User: The target is a PemK/MazF family toxin from a type II toxin-antitoxin system of Sphingomonas, possibly a single domain of it.

Target sequence: MALTRGDVVLVAEGKPRPVVIIQSDSLPTPDAVLICPLTSFLIDAPIYRPTIGPSATNGLIVTSQLMLDRVTPARRTRIDRAIGRLSDPDMERLALALIVLLDLVG

Starting antibody Fv, with each chain numbered sequentially: VH: EVQLVESGGGLVQPGGSLRLSCAASGFKFKLTSFHWVRQAPGKGLEWVASIIVVLGRSYYADSVKGRFTISADTSKNTAYLQMNSLRAEDTAVYYCARTDIPTAPGDALDYWGQGTLVTVSS VL: DIQMTQSPSSLSASVGDRVTITCRASQSVDIMLAWYQQKPGKAPKLLIYSATKLASGVPSRFSGSRSGTDFTLTISSLQPEDFATYYCQQYFDYPFTFGQGTKVEIK

This is the structural model for those sequences.
């Protein structure tokens, strides 16, 4: 299965869970890919948990949050299927929040 | 304190060009998105363009694509709007606004400049 | 594009009145909605973001609510400084779009 940055995919770890592929397309890794989990359990943590609204494009059905404090590798064999893609504004929100979280600008 | 100061507005003939400036201070310029929003006389607000400074990505309203270019210069803490091929319908007050990523989540426009008037008339 | 339709276009009210302005999105914008206040000759000022959250320094008489694609700005007791034009704005997807505005005038 071809996976690109910004894909919303289901990971098969018991109950299927939505995650976003965040790995750069130009830096592929063979066994695993970096992902950001999505959750529908909302908290007031805007930098660590940016809100993503559901759309037909992203394949989400409820208001969700990116769990930027839980970025992790996922084995490619555990990725079930793509259900959509993040919009451009949502990818920007993800990227900016990671930059702030990781202090990449100083 | 946060400041956004627009300049560069004025009277221009149709087909002409202007460059608007938005000088920013009091916050981390790179961690900010800048937006131009215009308001024609007696009319409502219209989003024109946005730039996400650290990502170098820009977005435009369809009415200005190919004619306007938003940019940012981090060495001068200034965002710009280059407006080419101006038309009468571009006549408006142009506001610079920001979204401050570290303090306000989302893309809400939490600070606005005072605006600069652009008049396109023969 | 996502169209934002405000109602009413204008209203007249007295100091102390409860004022309600509505904004309808042509499709889901989830909670990605802001409200702005603009006084004559001045720049807009952010009042509400994320549909319901008060911006810093905004009086508690202002509140926002959401029901599906319908959004409401409420001023619980109108003050003299609240006579202005109010705009909603979605930031769910590009192009970001504003409602046409609601002018609140003294009766």
């Amino acid at each position: 299965m071809a996976l690109t940055r910004g894909d919303v995919v289901l990971v098969a770890e018991g109950k299927p869970r939505p995650v976003v592929i965040i790995q750069s397309d130009s830096l592929p890794t063979p066994d695993a890919v970096l992902i950001c989990p999505l959750t529908s359990f909302l908290i007031d943590a805007p930098i660590y948990r940016p809100t993503i609204g559901p759309s037909a494009t992203n394949g989400l059905i409820v208001t969700s949050q990116l769990m930027l404090d839980r970025v992790t590798p996922a084995r490619r064999t555990r990725i079930d299927r793509a259900i959509g893609r993040l919009s451009d504004p949502d990818m920007e929100r993800l990227a900016l929040a990671l930059i702030v979280l990781l202090d990449l600008v100083g | 304190e946060v400041q956004l100061v627009e300049s560069g507005g004025g009277l221009v003939q149709p087909g002409g060009s202007l460059r608007l400036s938005c000088a920013a201070s009091g916050f981390k310029f790179k961690l900010t998105s800048f937006h131009w929003v215009r308001q024609a006389p007696g009319k409502g607000l219209e989003w024109v363009a946005s730039i996400i400074v650290v990502l170098g990505r820009s977005y435009y309203a369809d009415s200005v694509k190919g004619r306007f270019t938003i940019s940012a210069d981090t060495s001068k803490n200034t965002a710009y709007l280059q407006m080419n091929s101006l038309r009468a319908e571009d006549t408006a007050v142009y506001y610079c606004a920001r979204t401050d990523i570290p303090t306000a989540p989302g893309d809400a426009l939490d600070y606005w400049g005072q605006g600069t008037l652009v008049t396109v008339s023969s | 594009d996502i169209q934002m339709t405000q109602s009413p276009s204008s209203l007249s009210a007295s100091v102390g009145d409860r004022v309600t302005i509505t904004c309808r999105a042509s499709q889901s914008v989830d909670i990605m909605l802001a409200w702005y206040q603009q006084k004559p000759g001045k720049a807009p000022k952010l009042l509400i973001y994320s549909a319901t959250k008060l911006a810093s320094g905004v009086p508690s008489r202002f509140s926002g609510s959401r029901s599906g694609t319908d959004f409401t700005l409420t001023i619980s007791s109108l003050q003299p400084e609240d006579f202005a034009t109010y705009y909603c704005q979605q930031y769910f997807d590009y192009p970001f779009t504003f409602g046409q505005g609601t002018k609140v005038e003294i009766k």

Where is the site?

Advisor: It spans a helical stretch, target Pro89 to Val100, and nearby loops that include Thr51 and Val105. All structures and outcomes here are computed, not measured.

User: Round one is heavy L31D. What happens?

Advisor: The predicted effect is strongly negative. Heavy Leu31 rests against target Val105, and with aspartate no reliable pose emerges. A charge probably suits this hydrophobic spot poorly.

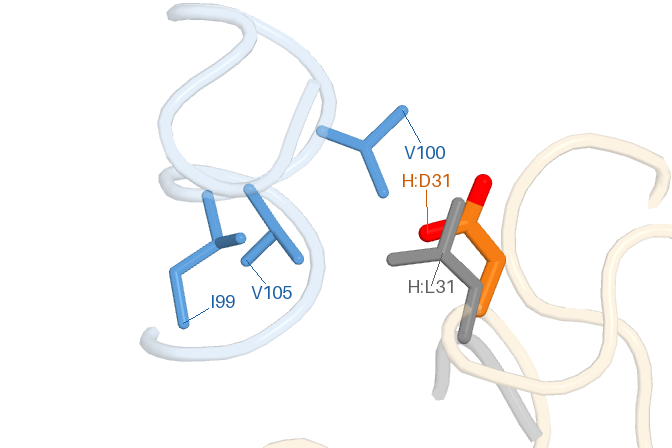
Heavy L31D near target Ile99, Val100 and Val105, with the old side chain gray, the new one orange and target residues blue. Throughout, dashed lines are the polar contacts of just the one model drawn; the text counts only contacts that most of the models share.

User: And light F92W/D93E/Y94P?

Advisor: The modelled interface deteriorates sharply. Originally, light Phe92 contacts target Gly53 and Ser55, light Asp93 grazes Ser87 and Pro89, and light Tyr94 touches Pro89 and hydrogen-bonds to Glu92. The variant's placement is uncertain, and no single substitution can be blamed.

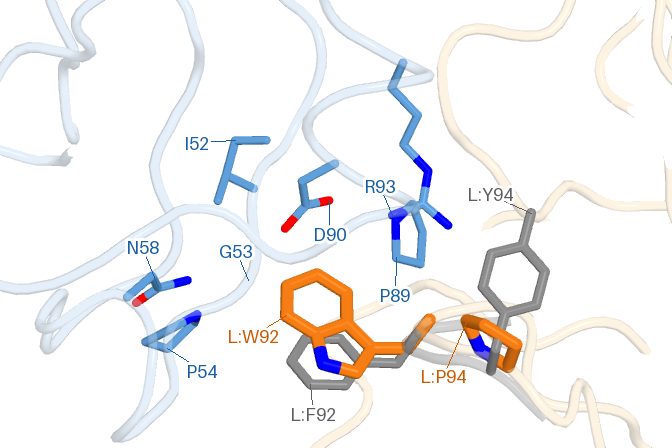
Light F92W and Y94P, overlaid on the earlier pose, near target Gly53, Pro89 and Arg93.

User: What about heavy D107S?

Advisor: It has a large negative predicted effect. Heavy Asp107 forms a salt bridge with target Arg93, whereas serine yields no dependable pose. It may be too short to engage the arginine.

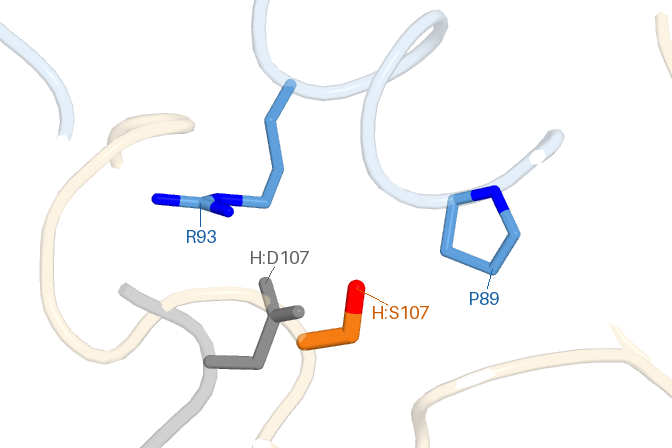
Heavy D107S beside target Pro89 and Arg93.

User: Heavy P105L?

Advisor: The modelled interface holds about level. Heavy Pro105 touches target Pro46 and leucine finds no lasting partner, so that contact seems dispensable. The starting design remains the running best.

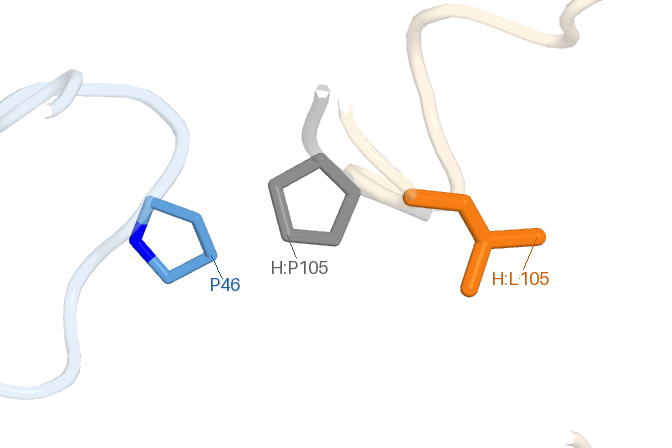
Heavy P105L beside target Pro46.

User: How does heavy L55I fare?

Advisor: The predicted effect is heavily negative. Heavy Leu55 lies against target Glu92, Ala95 and Leu96, but its isomer cannot be placed with confidence. Branching nearer the backbone may fit badly against the helix.

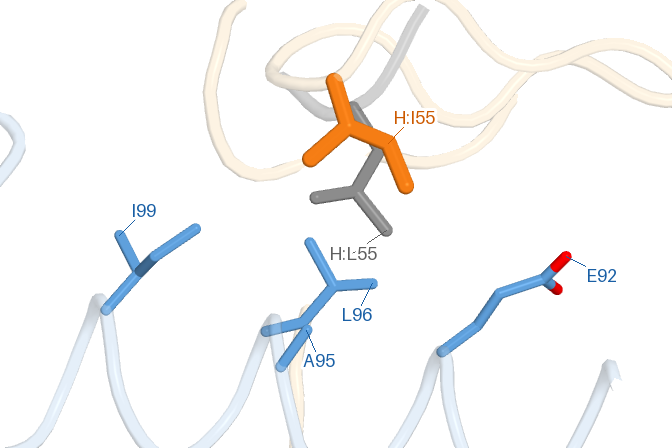
Heavy L55I among target Glu92, Ala95, Leu96 and Ile99.

User: Heavy I101F with light D30F?

Advisor: The modelled interface improves, making this the running best. Heavy Phe101 keeps isoleucine's contacts with target Leu96 and Val100 and adds Ala97. Light Phe30 gives up aspartate's hydrogen bond to target Thr63 but spreads across Thr51 to Pro54, still touching Thr63. Broader packing plausibly outweighs that loss and a lost salt bridge from light Lys53 to target Asp44, though neither ring can be credited alone.

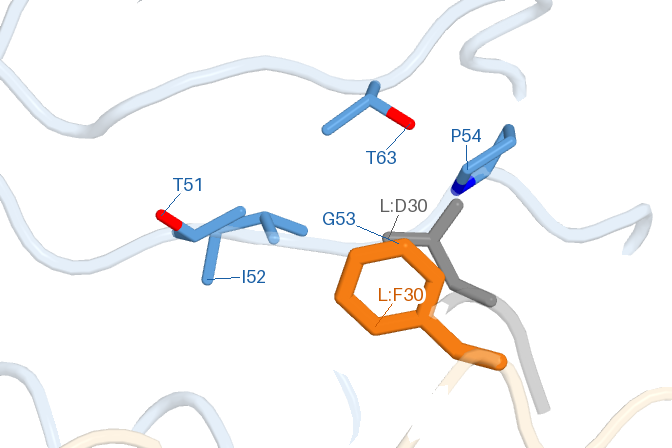
Light D30F against target Thr51 to Pro54 and Thr63.

User: Heavy A104P with light M32Y/F92Y?

Advisor: The predicted effect is positive, and all three join the running best. Light residue 92 trades contact with target Ser55 for hydrogen bonds to Ser87, Asp90 and Arg93, the last through backbone, plus packing against Pro89. Light Tyr32 leans on target Arg93 as methionine does, and heavy 104 has no steady partner either way. Heavy Arg57 also gains a salt bridge to target Glu92. The new polar bonds may explain the combined gain.

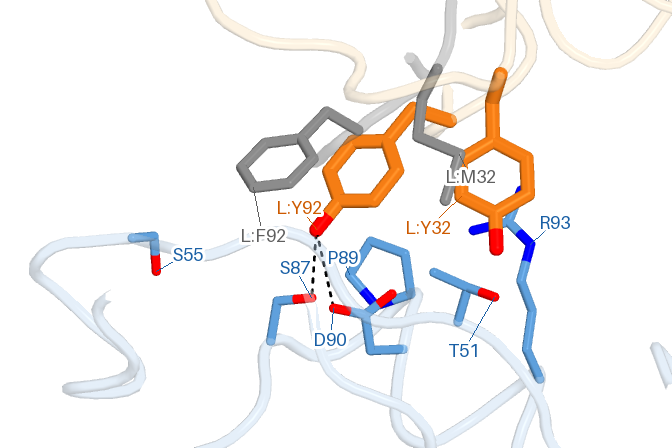
Light F92Y and M32Y near target Thr51, Ser87, Pro89, Asp90 and Arg93.

User: Heavy I52V with light F30H?

Advisor: Here the modelled interface deteriorates greatly. Heavy 52 shifts from target Glu92 to Leu96. At light 30, histidine touches only target Gly53 and Pro54, losing Thr51, Ile52 and Thr63. The heavy Arg57 salt bridge and light Tyr92's bond to target Ser87 also go, suggesting that the smaller side chains together unsettle the fit.

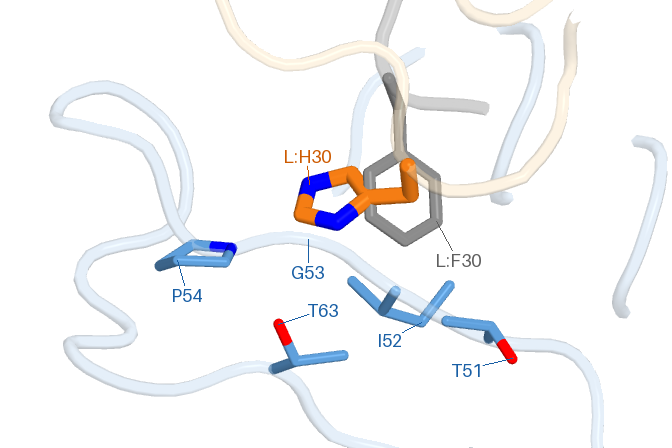
Light F30H beside target Thr51 to Pro54 and Thr63.

User: Heavy L55P with light F30H/Y32Q?

Advisor: A strongly negative effect is predicted. At heavy 55, proline loses target Leu96 and only brushes Glu92. Light His30 retains just target Gly53, while light Gln32 still meets Arg93. Packing thins on both chains, so the cause cannot be isolated.

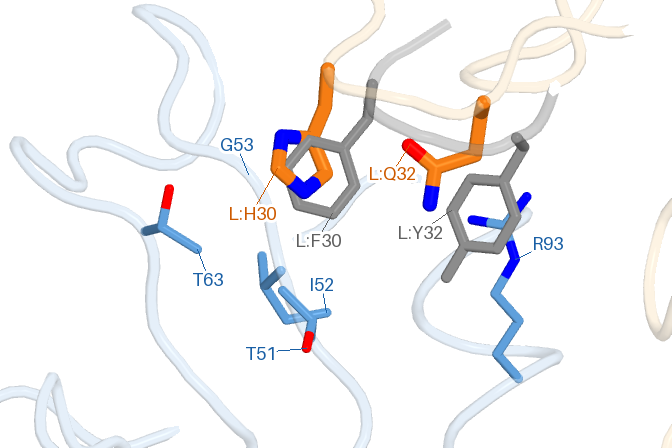
Light F30H and Y32Q near target Thr51, Ile52, Gly53, Thr63 and Arg93.

User: What does heavy D107H do?

Advisor: The predicted effect is neutral, so aspartate stays. Histidine replaces the salt bridge to target Arg93 with packing. Given the serine result, reaching Arg93 may matter more than charge, although the surrounding design differs between those rounds.

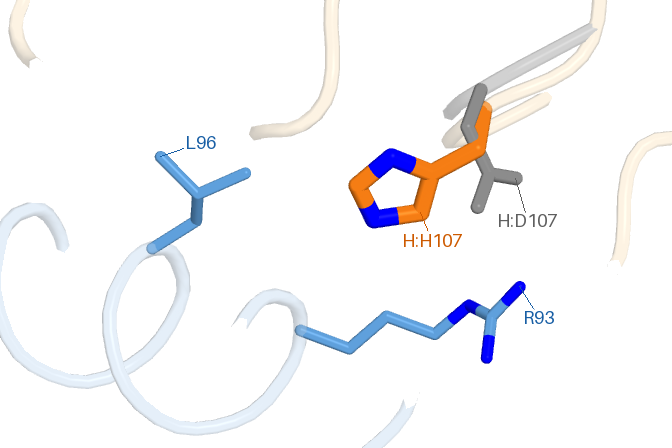
Heavy D107H near target Arg93 and Leu96.

User: And heavy P102S?

Advisor: The modelled interface improves, and serine enters the running best. It touches target Val100 just as proline does. Elsewhere, light Tyr32 gains a hydrogen bond to the target Thr51 backbone, while heavy Asp107 loses its salt bridge. A more flexible loop might settle better, but the contacts offer no clear explanation.

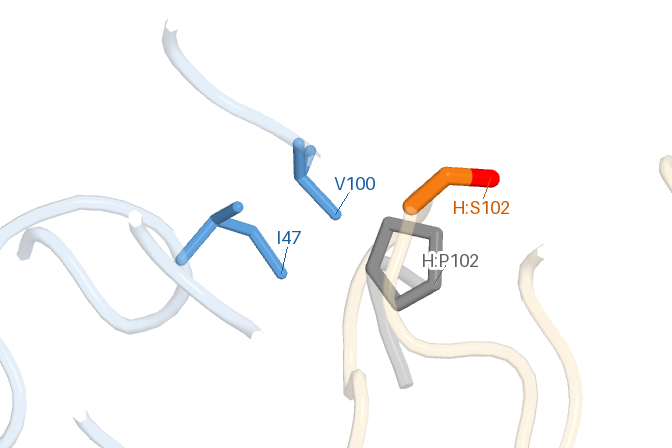
Heavy P102S near target Ile47 and Val100.

User: Heavy L31F/S102Y with light Y32W?

Advisor: The predicted effect is negative by a wide margin. Heavy 31 moves from target Val105 to Val100, which heavy 102 still touches. Light Trp32 keeps target Arg93 but loses the Thr51 hydrogen bond. Three bulkier rings may crowd the site, and the returning heavy Asp107 salt bridge does not compensate.

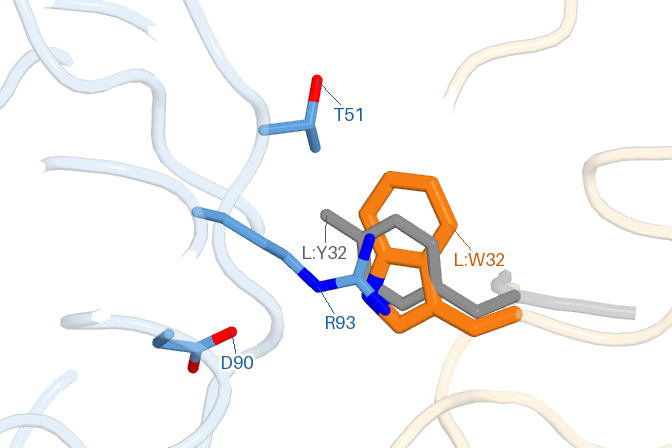
Light Y32W near target Thr51, Asp90 and Arg93.

User: Heavy K28R?

Advisor: The modelled interface is essentially no better or worse, so lysine stays. It has no steady contact in the running best, whereas arginine forms a salt bridge with target Asp103 and a hydrogen bond to the target Gly106 backbone. Such bonds may be too exposed to water to add much.

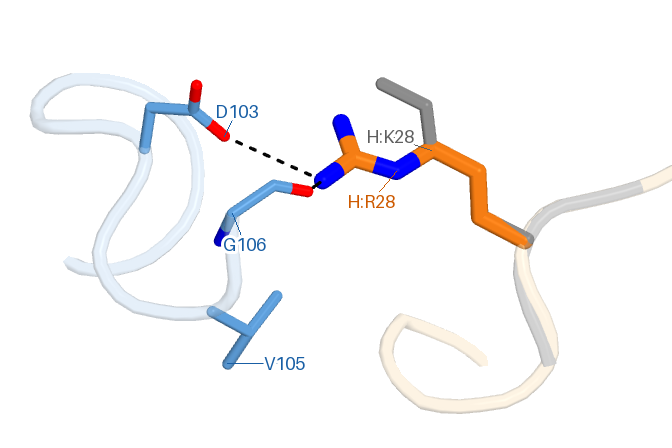
Heavy K28R near target Asp103, Val105 and Gly106.

User: Heavy R57G/F101W/G106D?

Advisor: The modelled interface deteriorates severely, leaving no trustworthy pose. This removes the arginine paired with target Glu92, enlarges the ring on Leu96 and Val100, and puts a charge where glycine skims Ile47. Any of these could be responsible.

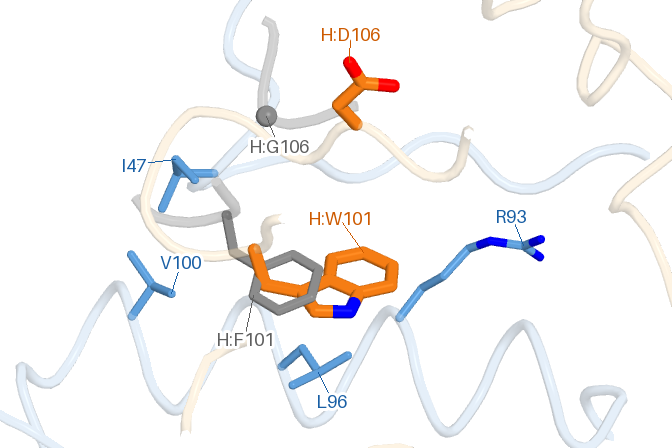
Heavy F101W and G106D near target Ile47, Arg93, Leu96 and Val100.

User: How about heavy I52M?

Advisor: Its predicted effect is negative. Both side chains contact target Glu92 and Leu96, so the contacts do not explain it. Perhaps the stiffer isoleucine fits more snugly.

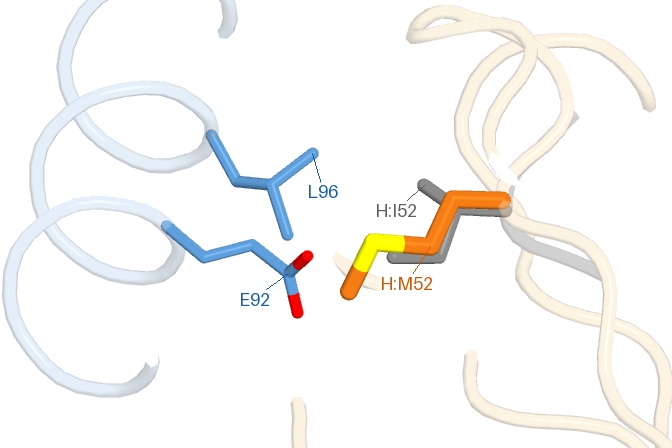
Heavy I52M beside target Glu92 and Leu96.

User: Heavy V54D with light Y91L/Y94V?

Advisor: The modelled interface deteriorates substantially. Heavy 54 keeps target Val105 but loses Ile99. Light 91 retains its backbone hydrogen bond to target Arg93, and light 94 loses its faint contact with Glu92. Charge on a hydrophobic patch is one suspect, but the lost tyrosines may matter too.

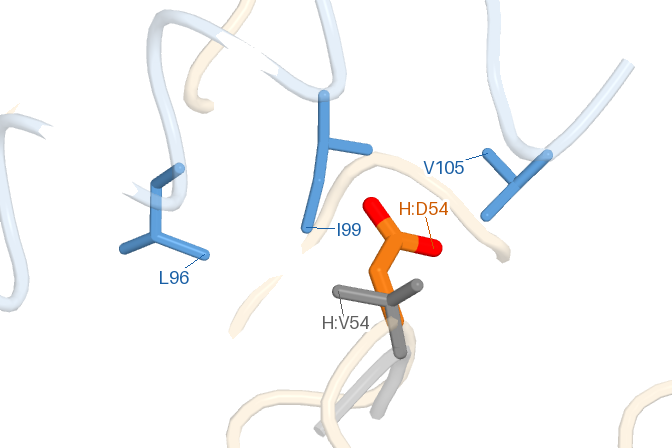
Heavy V54D near target Leu96, Ile99 and Val105.

User: Which design is best overall?

Advisor: The one from round eleven, carrying heavy I101F/P102S/A104P and light D30F/M32Y/F92Y. Its modelled interface is confidently placed and greatly improved over the start.

Final sequences: VH: EVQLVESGGGLVQPGGSLRLSCAASGFKFKLTSFHWVRQAPGKGLEWVASIIVVLGRSYYADSVKGRFTISADTSKNTAYLQMNSLRAEDTAVYYCARTDFSTPPGDALDYWGQGTLVTVSS VL: DIQMTQSPSSLSASVGDRVTITCRASQSVFIYLAWYQQKPGKAPKLLIYSATKLASGVPSRFSGSRSGTDFTLTISSLQPEDFATYYCQQYYDYPFTFGQGTKVEIK

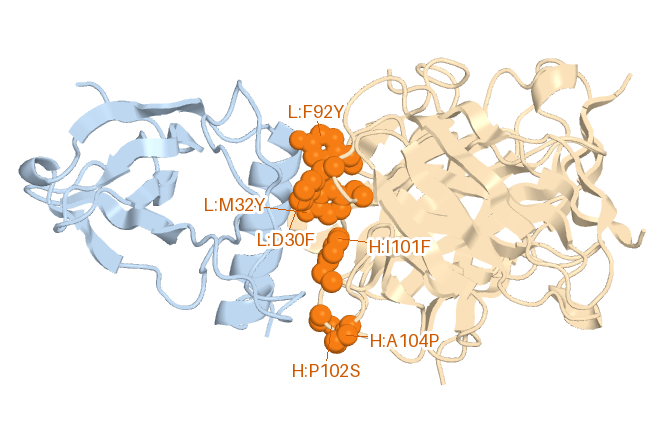
The whole final complex, with the target pale blue, the binder pale orange and side chains differing from the start as orange spheres.

User: What does this target want from a binder?

Advisor: The predictions favor hydrophobic cover for target Leu96, Ile99, Val100 and Val105, supplied by heavy Leu31, Ile52, Val54, Leu55 and Phe101, with serine preferred to proline at heavy 102. Light Phe30 covers the target Thr51 loop. Polar partners complete the fit: heavy Arg57 and Tyr59 for target Glu92, light Tyr32 for Thr51 and Arg93, and light Tyr92 for Ser87 and Arg93. Several of these preferences rest on grouped substitutions.

The predictions disfavor aspartate at heavy 31, isoleucine at heavy 55, methionine at heavy 52 and serine at heavy 107. Less certainly, they argue against aspartate at heavy 54, histidine at light 30 and tryptophan in place of the interface's aromatic residues.